Q: The target is a GntR C-terminal domain-containing protein from Streptomyces.

Target sequence: MRSLFELRSCLEAQASQLAAVRGEPAVFAEFEDHFTRWHDLLRGPAVSDEQVSDYFALIRRFDEAVNKATDNSFLVDAMENLRVHVARVRRMAGHSQSRLEASASEHALIARAISRRDAALALHATHVHLHNSVEHFRHSWRPAERDAPEGQRTTTATETPR

Starting minibinder: SEEEEQLILLFLFVAYVEGEDFEEVFKDFNLSEEEREYFKEKLKEMLENGEEDQFREAAAGFI

This is the structural model for those sequences.
């Protein structure tokens, strides 16, 4: 079975591509500016929970703007289903300021591609963004054996008698 | 795959946190009865092992 993120990648990349062709450039230029300012903020000190909530609200508005720009009700309906699930995940998720920073940079690039009517860049930037999301999840949840003490190997010198 | 199992567990955890039953997740992933019991037990183990915070932090990637 293909994963939800595989389906999300297909649908959202296509939506970004269509938005670059059909959307209003000025709307997405404003989103690029907002995400750029957030990227600068997130490179600094740790942000508050309220600031994280404001950032998620910006993402929701961006997603809505992309939906409107696609002018394809079938695609919008499919993406709304996926985005409900993603919003629930975001609400319960913890924070990673380095991931938030990367997300802001990624969204700024998508918004810029759309505002410049660069359909190819919009597609690829969206794929990169979604790939990074999955990679963060994969790497962050696996308990690592690398926490094993270095001395475990040495103190078990029973492999090599004295 | 392991990624698919992680996704199923993610959405079960979301339902758990929100106080909802698991039926929609089971239907969305078309899980057999054996698979449903397997993932309920995996969620229980995650909670008992104190892995909630690690799991929440991993989910932060979906921004």
């Amino acid at each position: 079975m293909r994963s939800l993120f595989e389906l999300r990648s297909c649908l959202e990349a296509q939506a970004s591509q269509l938005a670059a062709v059909r959307g209003e450039p000025a709307v997405f230029a404003e989103f690029e500016d907002h995400f750029t300012r957030w990227h600068d903020l997130l490179r600094g000190p740790a942000v508050s929970d309220e600031q994280v909530s404001d950032y998620f609200a910006l993402i929701r508005r961006f997603d809505e703007a992309v939906n409107k720009a696609t002018d394809n009700s079938f695609l919008v309906d499919a993406m709304e289903n996926l985005r409900v699930h993603v919003a629930r995940v975001r609400r319960m998720a913890g924070h990673s300021q380095s991931r938030l920073e990367a997300s802001a940079s990624e969204h700024a690039l998508i918004a810029r591609a759309i505002s410049r009517r660069d359909a190819a860049l919009a597609l690829h930037a969206t794929h990169v963004h979604l790939h990074n999301s999955v990679e963060h999840f994969r790497h962050s949840w696996r308990p690592a054996e690398r926490d094993a003490p270095e001395g475990q190997r040495t103190t078990t010198a029973t492999e090599t008698p004295r | 795959s392991e990624e698919e199992e992680q996704l199923i567990l993610l959405f079960l955890f979301v339902a758990y946190v929100e106080g909802e039953d698991f039926e929609e997740v089971f239907k969305d992933f078309n899980l057999s009865e054996e698979e449903r019991e397997y993932f309920k037990e995996k969620l229980k183990e995650m909670l008992e092992n104190g892995e909630e915070d690690q799991f929440r932090e991993a989910a932060a990637g979906f921004i």

A: All structures and binding outcomes here are computer predictions, not measurements.

Q: How would arginine in place of the binder's Lys42 change the interaction with the target?

A: It is predicted to make little difference, so the parent sequence stays. The mutation keeps a positive charge in helix 3, and neither version has a reliable placement on the target.

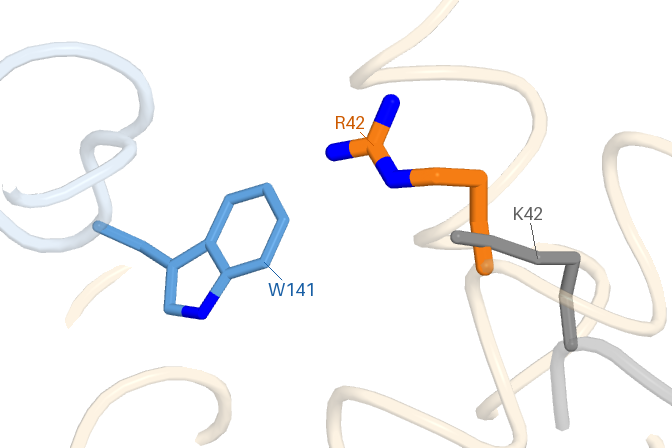
Arginine (orange) in place of binder Lys42 (gray), with target Trp141 (blue). These views use one predicted model apiece and draw its polar contacts as dashes; some don't hold up in repeat predictions, and the text doesn't count them.

Q: Which is predicted to bind more strongly, the parent sequence or a mutant with serine in place of both Glu4 and Ala15, lysine in place of Glu18 and leucine in place of Ala59?

A: The prediction favors the parent sequence, which is kept. Neither docks convincingly, so contacts cannot explain the effect of these changes in helices 1 and 4.

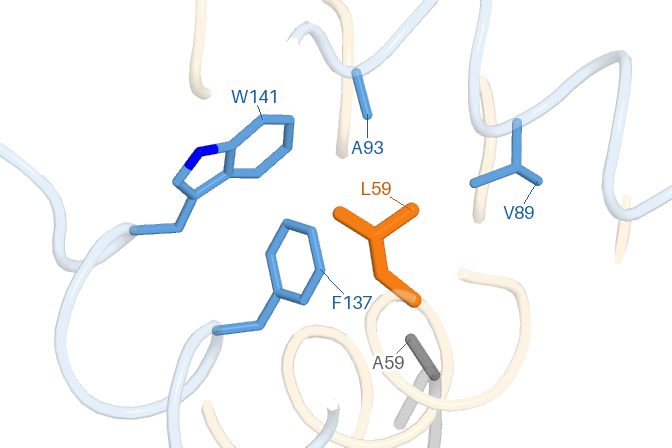
Leucine in place of Ala59, with the old binder overlaid on the new pose, and target Val89, Ala93, Phe137 and Trp141.

Q: Can glutamate in place of Leu7 be regarded as beneficial?

A: Yes, predicted binding improves, and this becomes the parent sequence. The binder now takes a definite position, with Glu7 in helix 1 hydrogen-bonding to target Ser3 and the backbone of target Leu4. A leucine side chain cannot make those bonds, which probably explains the gain.

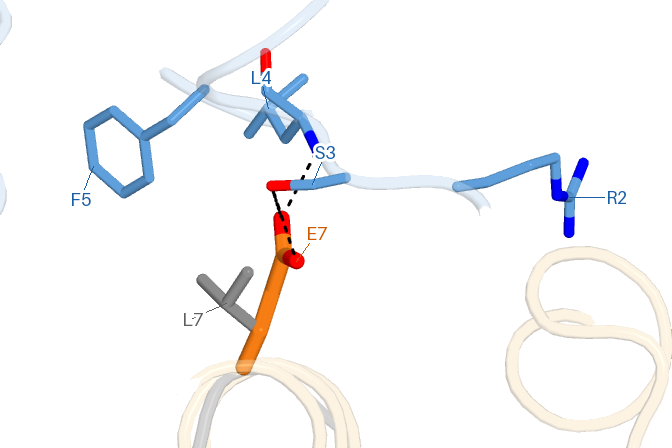
Glutamate in place of Leu7, with the old binder overlaid on the new pose, and target Ser3 and Leu4.

Q: What would arginine in place of Glu4, histidine in place of Phe29 and aspartate in place of Glu57 do?

A: Modelled binding hardly changes, and none is kept. Binder position 29 stays out of steady contact, and position 57 keeps its backbone hydrogen bond to target His136. The new Arg4 sits near the like-charged target Arg2, with no evident net cost.

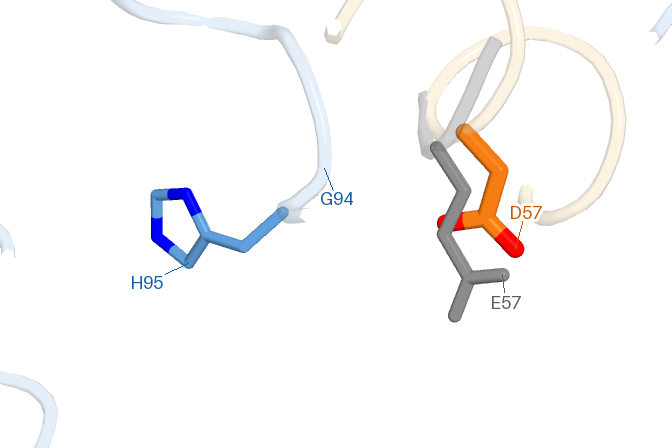
Aspartate in place of Glu57, with target Gly94 and His95.

Q: How does proline in place of Met46, with arginine in place of Glu57, rank against the parent sequence?

A: They look equivalent in the prediction, so the parent sequence stays. Binder position 46 loses contact with target Trp141, and the backbone bond from position 57 moves from target His136 to Ser140. Gains and losses elsewhere may cancel out.

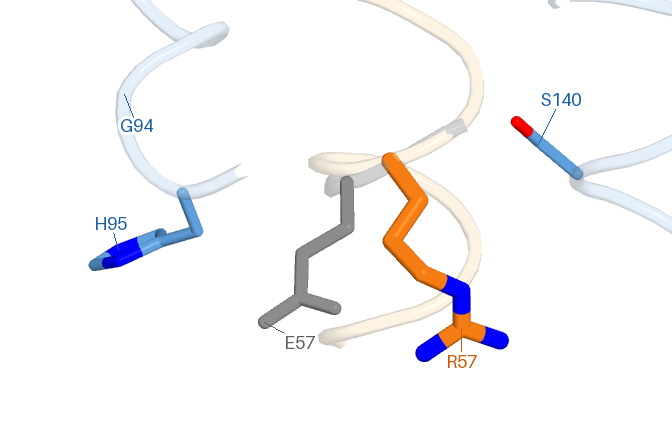
Arginine in place of Glu57, with target Gly94, His95 and Ser140.

Q: Is it helpful to put leucine in place of Phe55, glutamate in place of Ala59 and glutamine in place of Phe62?

A: No, predicted binding is far weaker, with no dependable pose, and the mutant is dropped. In the parent's helix 4, Phe55 meets target Phe137 and Trp141, Ala59 meets target Ala93, and Phe62 meets target Phe5 and Val89. Polar replacements plausibly suit this nonpolar surface poorly.

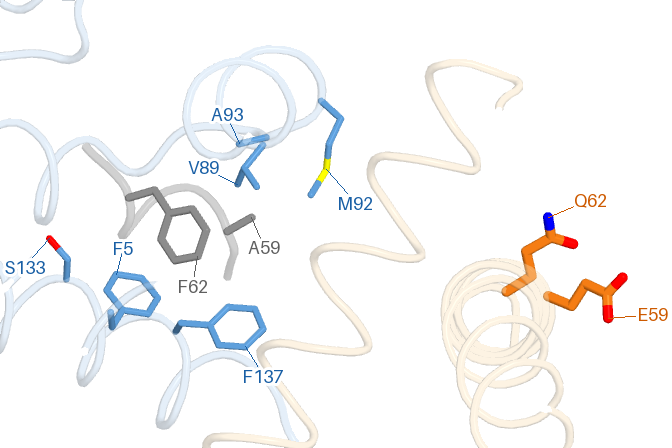
Glutamine in place of Phe62 and glutamate in place of Ala59, overlaid on the earlier pose, with target Phe5, Val89 and Ala93.

Q: How would leucine in place of Phe55, with serine in place of Ala58, affect binding?

A: It is expected to stay about the same, and neither is kept. Binder Leu55 loses target Phe137 but still reaches Trp141, while the serine keeps alanine's contacts. That tolerance points to positions 59 or 62 as the source of the previous loss.

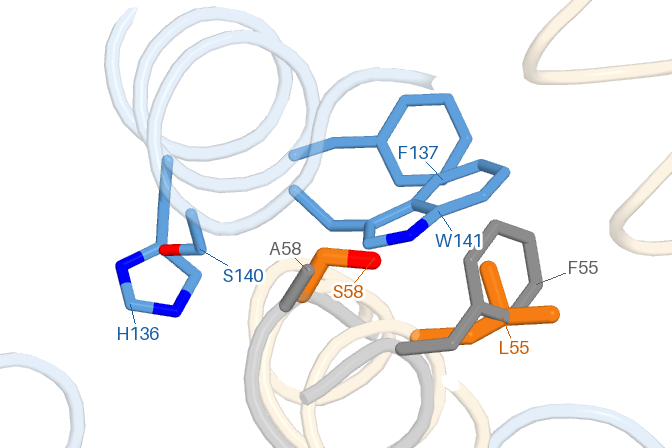
Serine in place of Ala58 and leucine in place of Phe55, with target Phe137, Ser140 and Trp141.

Q: Rank tyrosine in place of Phe29, isoleucine in place of Gln54 and serine in place of Gly61 against the parent sequence.

A: The mutant is predicted to be stronger, and all three carry forward. In helix 4, Ile54 touches target Arg146 as well as Trp141, and Ser61 rests against target His136 and Phe137, where glycine offers no side chain. Binder Tyr29 only grazes the target. The pose also shifts, so no single mutation can take the credit.

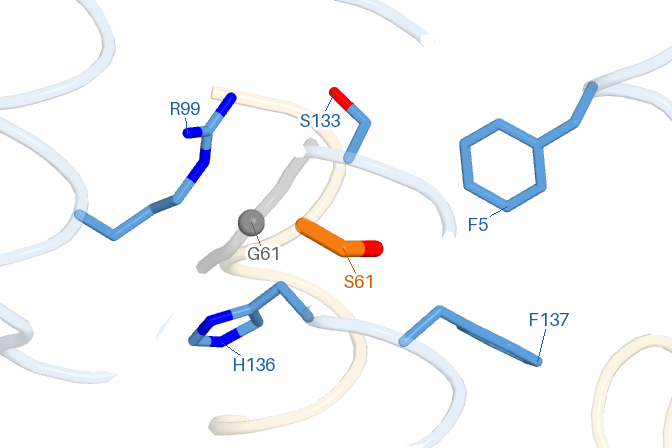
Serine in place of Gly61, with target Ser133, His136 and Phe137.

Q: Does the binder benefit from serine in place of Leu9, isoleucine in place of Phe11 and proline in place of Ala60?

A: No, computed binding falls sharply, the pose becomes uncertain, and the parent sequence stays. Its Leu9 lies against target Trp141, and its Phe11 against target Leu4, His85 and Val89. Smaller side chains may sacrifice that packing, and proline may distort helix 4.

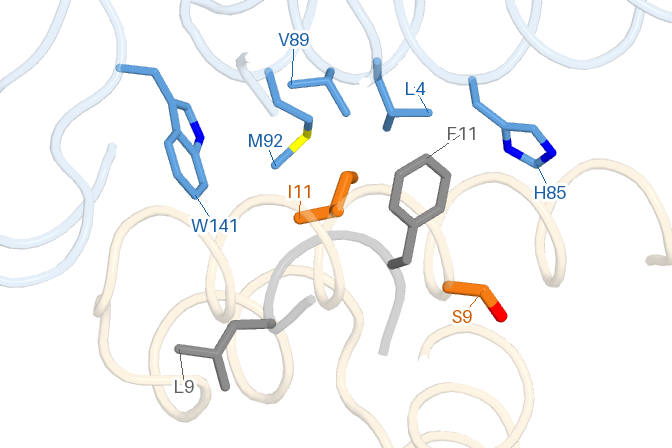
Isoleucine in place of Phe11 and serine in place of Leu9, with target Leu4, His85, Val89 and Trp141.

Q: What happens with arginine in place of Glu7, serine in place of both Glu18 and Ala60, and leucine in place of Ile63?

A: The predicted interaction weakens greatly, leaving no reliable pose, and all are discarded. The mutant gives up the glutamate that bonds to target Leu4's backbone, along with binder Glu18's salt bridges to target Arg88 and Arg91. Either loss could matter, as could the other two changes.

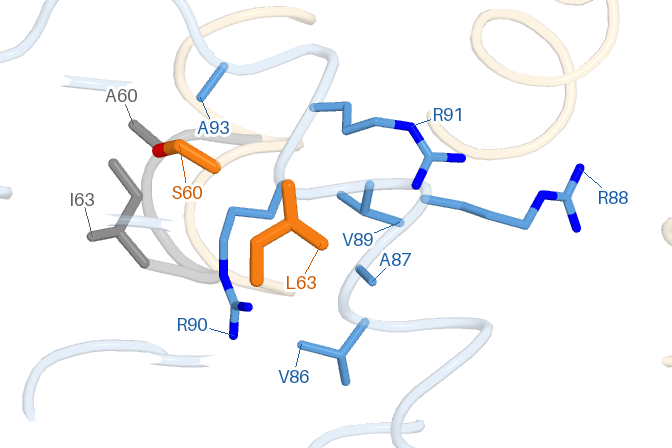
Leucine in place of Ile63 and serine in place of Ala60, overlaid on the earlier pose, with target Val89, Arg90 and Ala93.

Q: Which is expected to be stronger, the parent sequence or a mutant with threonine in place of Gln6, glutamate in place of Arg56 and aspartate in place of Ala59?

A: The parent sequence, by a wide predicted margin, so it stays. The mutant cannot be placed reliably. In the parent, Gln6 touches target Phe137 and Trp141, Arg56 bonds to the backbone of target Met92, and Ala59 nestles against target Val89, Met92 and Ala93. Burying a charge in that nonpolar spot may be costly.

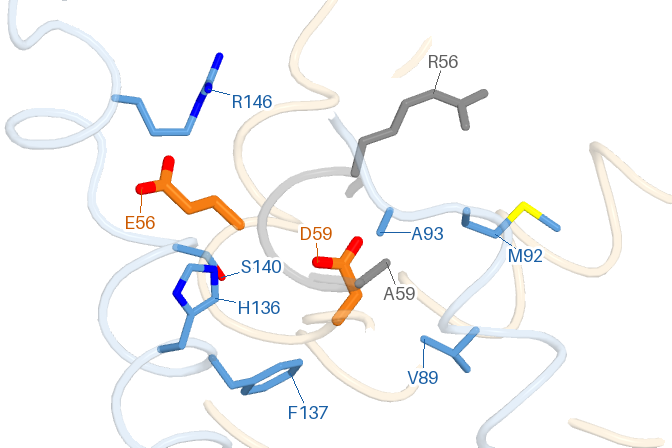
Aspartate in place of Ala59 and glutamate in place of Arg56, overlaid on the earlier pose, with target Val89, Met92 and Ala93.

Q: Can aspartate in place of Ser61, with tryptophan in place of Phe62, be called beneficial?

A: No, the pair is predicted to be highly detrimental and is dropped. The contacts explain little: tryptophan keeps phenylalanine's partners, and aspartate even adds hydrogen bonds. Binder Glu57 does lose its bonds to target His136.

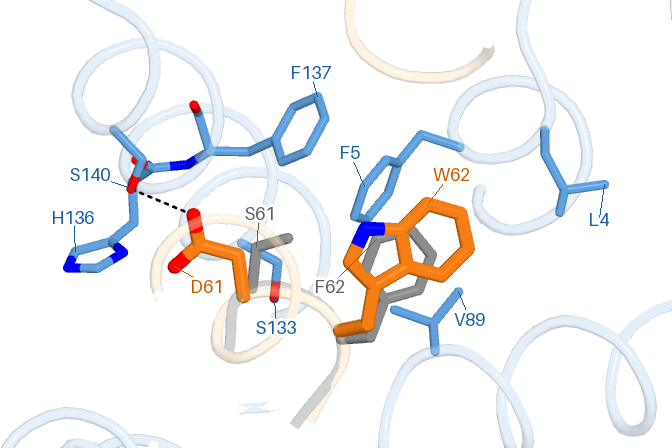
Tryptophan in place of Phe62 and aspartate in place of Ser61, with target Phe5, Val89, His136 and Phe137.

Q: How would lysine in place of Ile63 change the interaction?

A: It is predicted to weaken it greatly, so isoleucine stays. At the binder's C-terminus, Ile63 contacts target Phe56, Arg99, Leu100 and Ser103, with a backbone hydrogen bond to that serine. Lysine retains only target Phe56 and Leu100. The site seems to prefer a branched hydrophobic group to a positive charge near target Arg99.

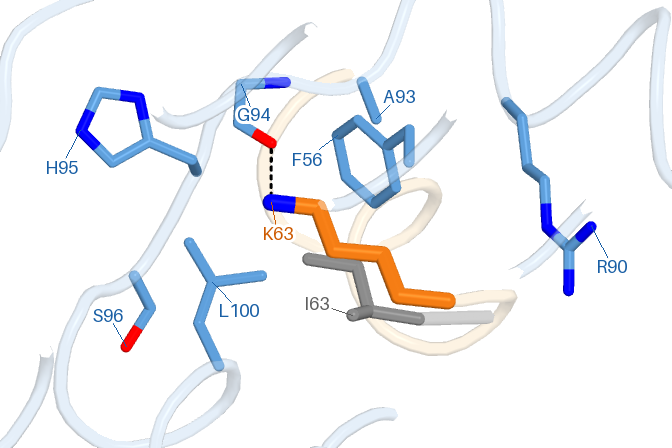
Lysine in place of Ile63, with target Phe56 and Leu100.

Q: Where does leucine in place of Glu3, with asparagine in place of Glu57, rank?

A: Above the parent sequence in predicted binding, and both carry forward. Binder position 3 trades a salt bridge with target Arg138 for contact with target Phe5 and Phe137, while binder Asn57 lacks the old bonds to target His136. Covering those aromatic rings may outweigh the lost polar bonds, though the pose shifts and neither mutation is tested alone.

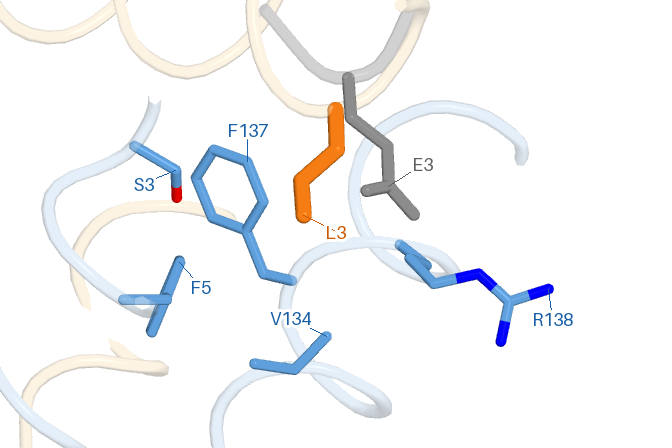
Leucine in place of Glu3, with target Phe5, Phe137 and Arg138.

Q: Is tryptophan in place of Val14, with glycine in place of Ala59, an improvement?

A: No, modelled binding is far weaker, and neither is kept. Tryptophan meets the same target residues as valine, Arg88, Val89 and Met92, but binder Glu18 loses its salt bridge to that arginine, perhaps through crowding. Glycine gives up most of alanine's contact and may loosen helix 4.

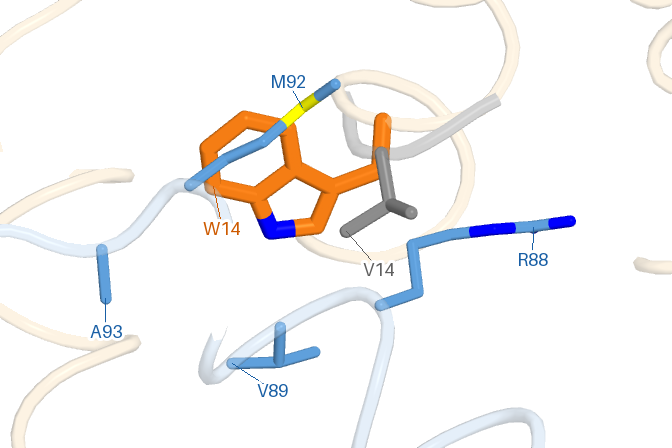
Tryptophan in place of Val14, with target Arg88, Val89 and Met92.

Q: What would methionine in place of Leu3 and arginine in place of Glu4 do?

A: They are predicted to strengthen binding, and both join the parent sequence. Binder Met3 keeps target Phe5 and Phe137 and also reaches Val134, whereas position 4 loses its salt bridge to target Arg2. Methionine's longer, flexible chain may fit this patch better, but its effect is not isolated.

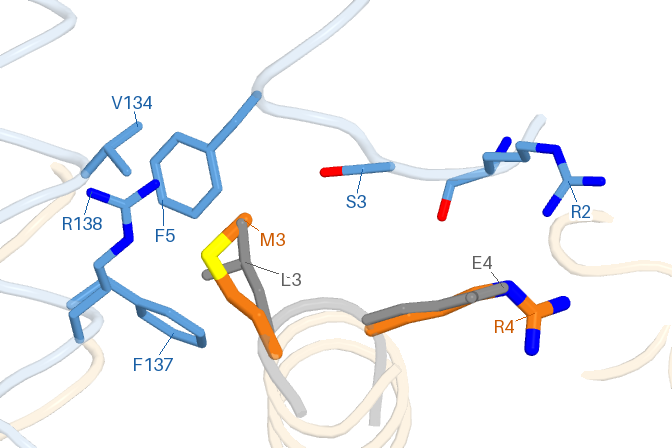
Methionine in place of Leu3 and arginine in place of Glu4, with target Arg2, Phe5, Val134 and Phe137.

Q: How does the parent sequence compare with a mutant bearing alanine in place of both Glu5 and Leu31, leucine in place of Gln6 and serine in place of Asp21?

A: The mutant appears stronger in the prediction and is adopted. Binder Leu6 keeps glutamine's contacts with target Phe137 and Trp141 and adds Glu145 and Arg146. Binder Ala5 only brushes the target, and loop positions 21 and 31 make no lasting contact. A nonpolar residue beside those rings is a plausible, unproven cause.

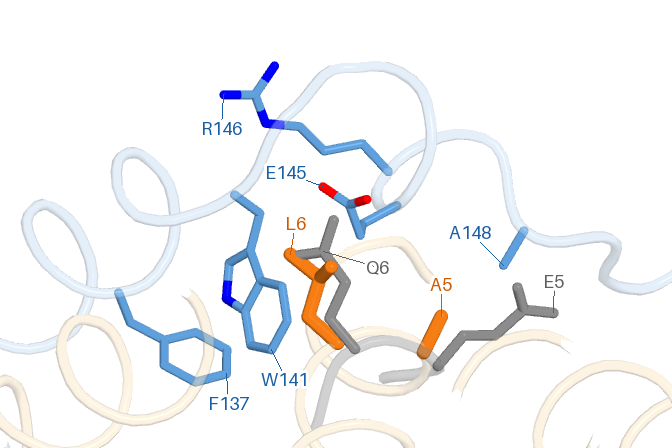
Leucine in place of Gln6 and alanine in place of Glu5, with target Phe137, Trp141, Glu145 and Arg146.

Q: Which design is best overall?

A: That last mutant, which has a confidently modelled interface and far better predicted binding than the start. It carries Met3, Arg4, Ala5, Leu6, Glu7, Ser21, Tyr29, Ala31, Ile54, Asn57 and Ser61.

Final sequence: SEMRALEILLFLFVAYVEGESFEEVFKDYNASEEEREYFKEKLKEMLENGEEDIFRNAAASFI

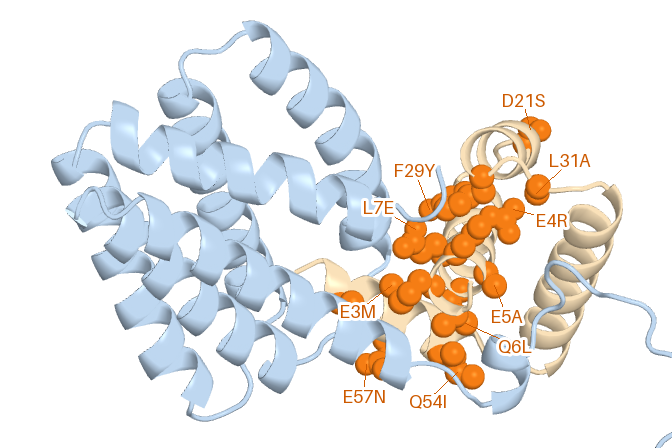
The final complex, with the target pale blue, the binder pale orange and side chains that differ from the start as orange spheres.

Q: What does this target want from a binder?

A: The predictions favor a largely nonpolar face built from helices 1 and 4. Binder Met3, Leu6, Leu9, Leu10 and Ile54 cover the region around target Phe137 and Trp141, while binder Phe11, Val14, Ala59 and Phe62 surround target Val89. Binder Ile63 supplies a branched side chain for target Phe56 and Leu100.

They also favor polar groups with specific partners: binder Glu7 for target Ser3 and the Leu4 backbone, binder Glu18 for target Arg88 and Arg91, and a small Ser61 for target His136.

The clearest thing to avoid is lysine at binder position 63. Replacing Ala59 or Phe62, enlarging Val14, removing the glutamates at 7 and 18, or putting proline at 60 also looks risky, though that evidence comes only from combined mutations.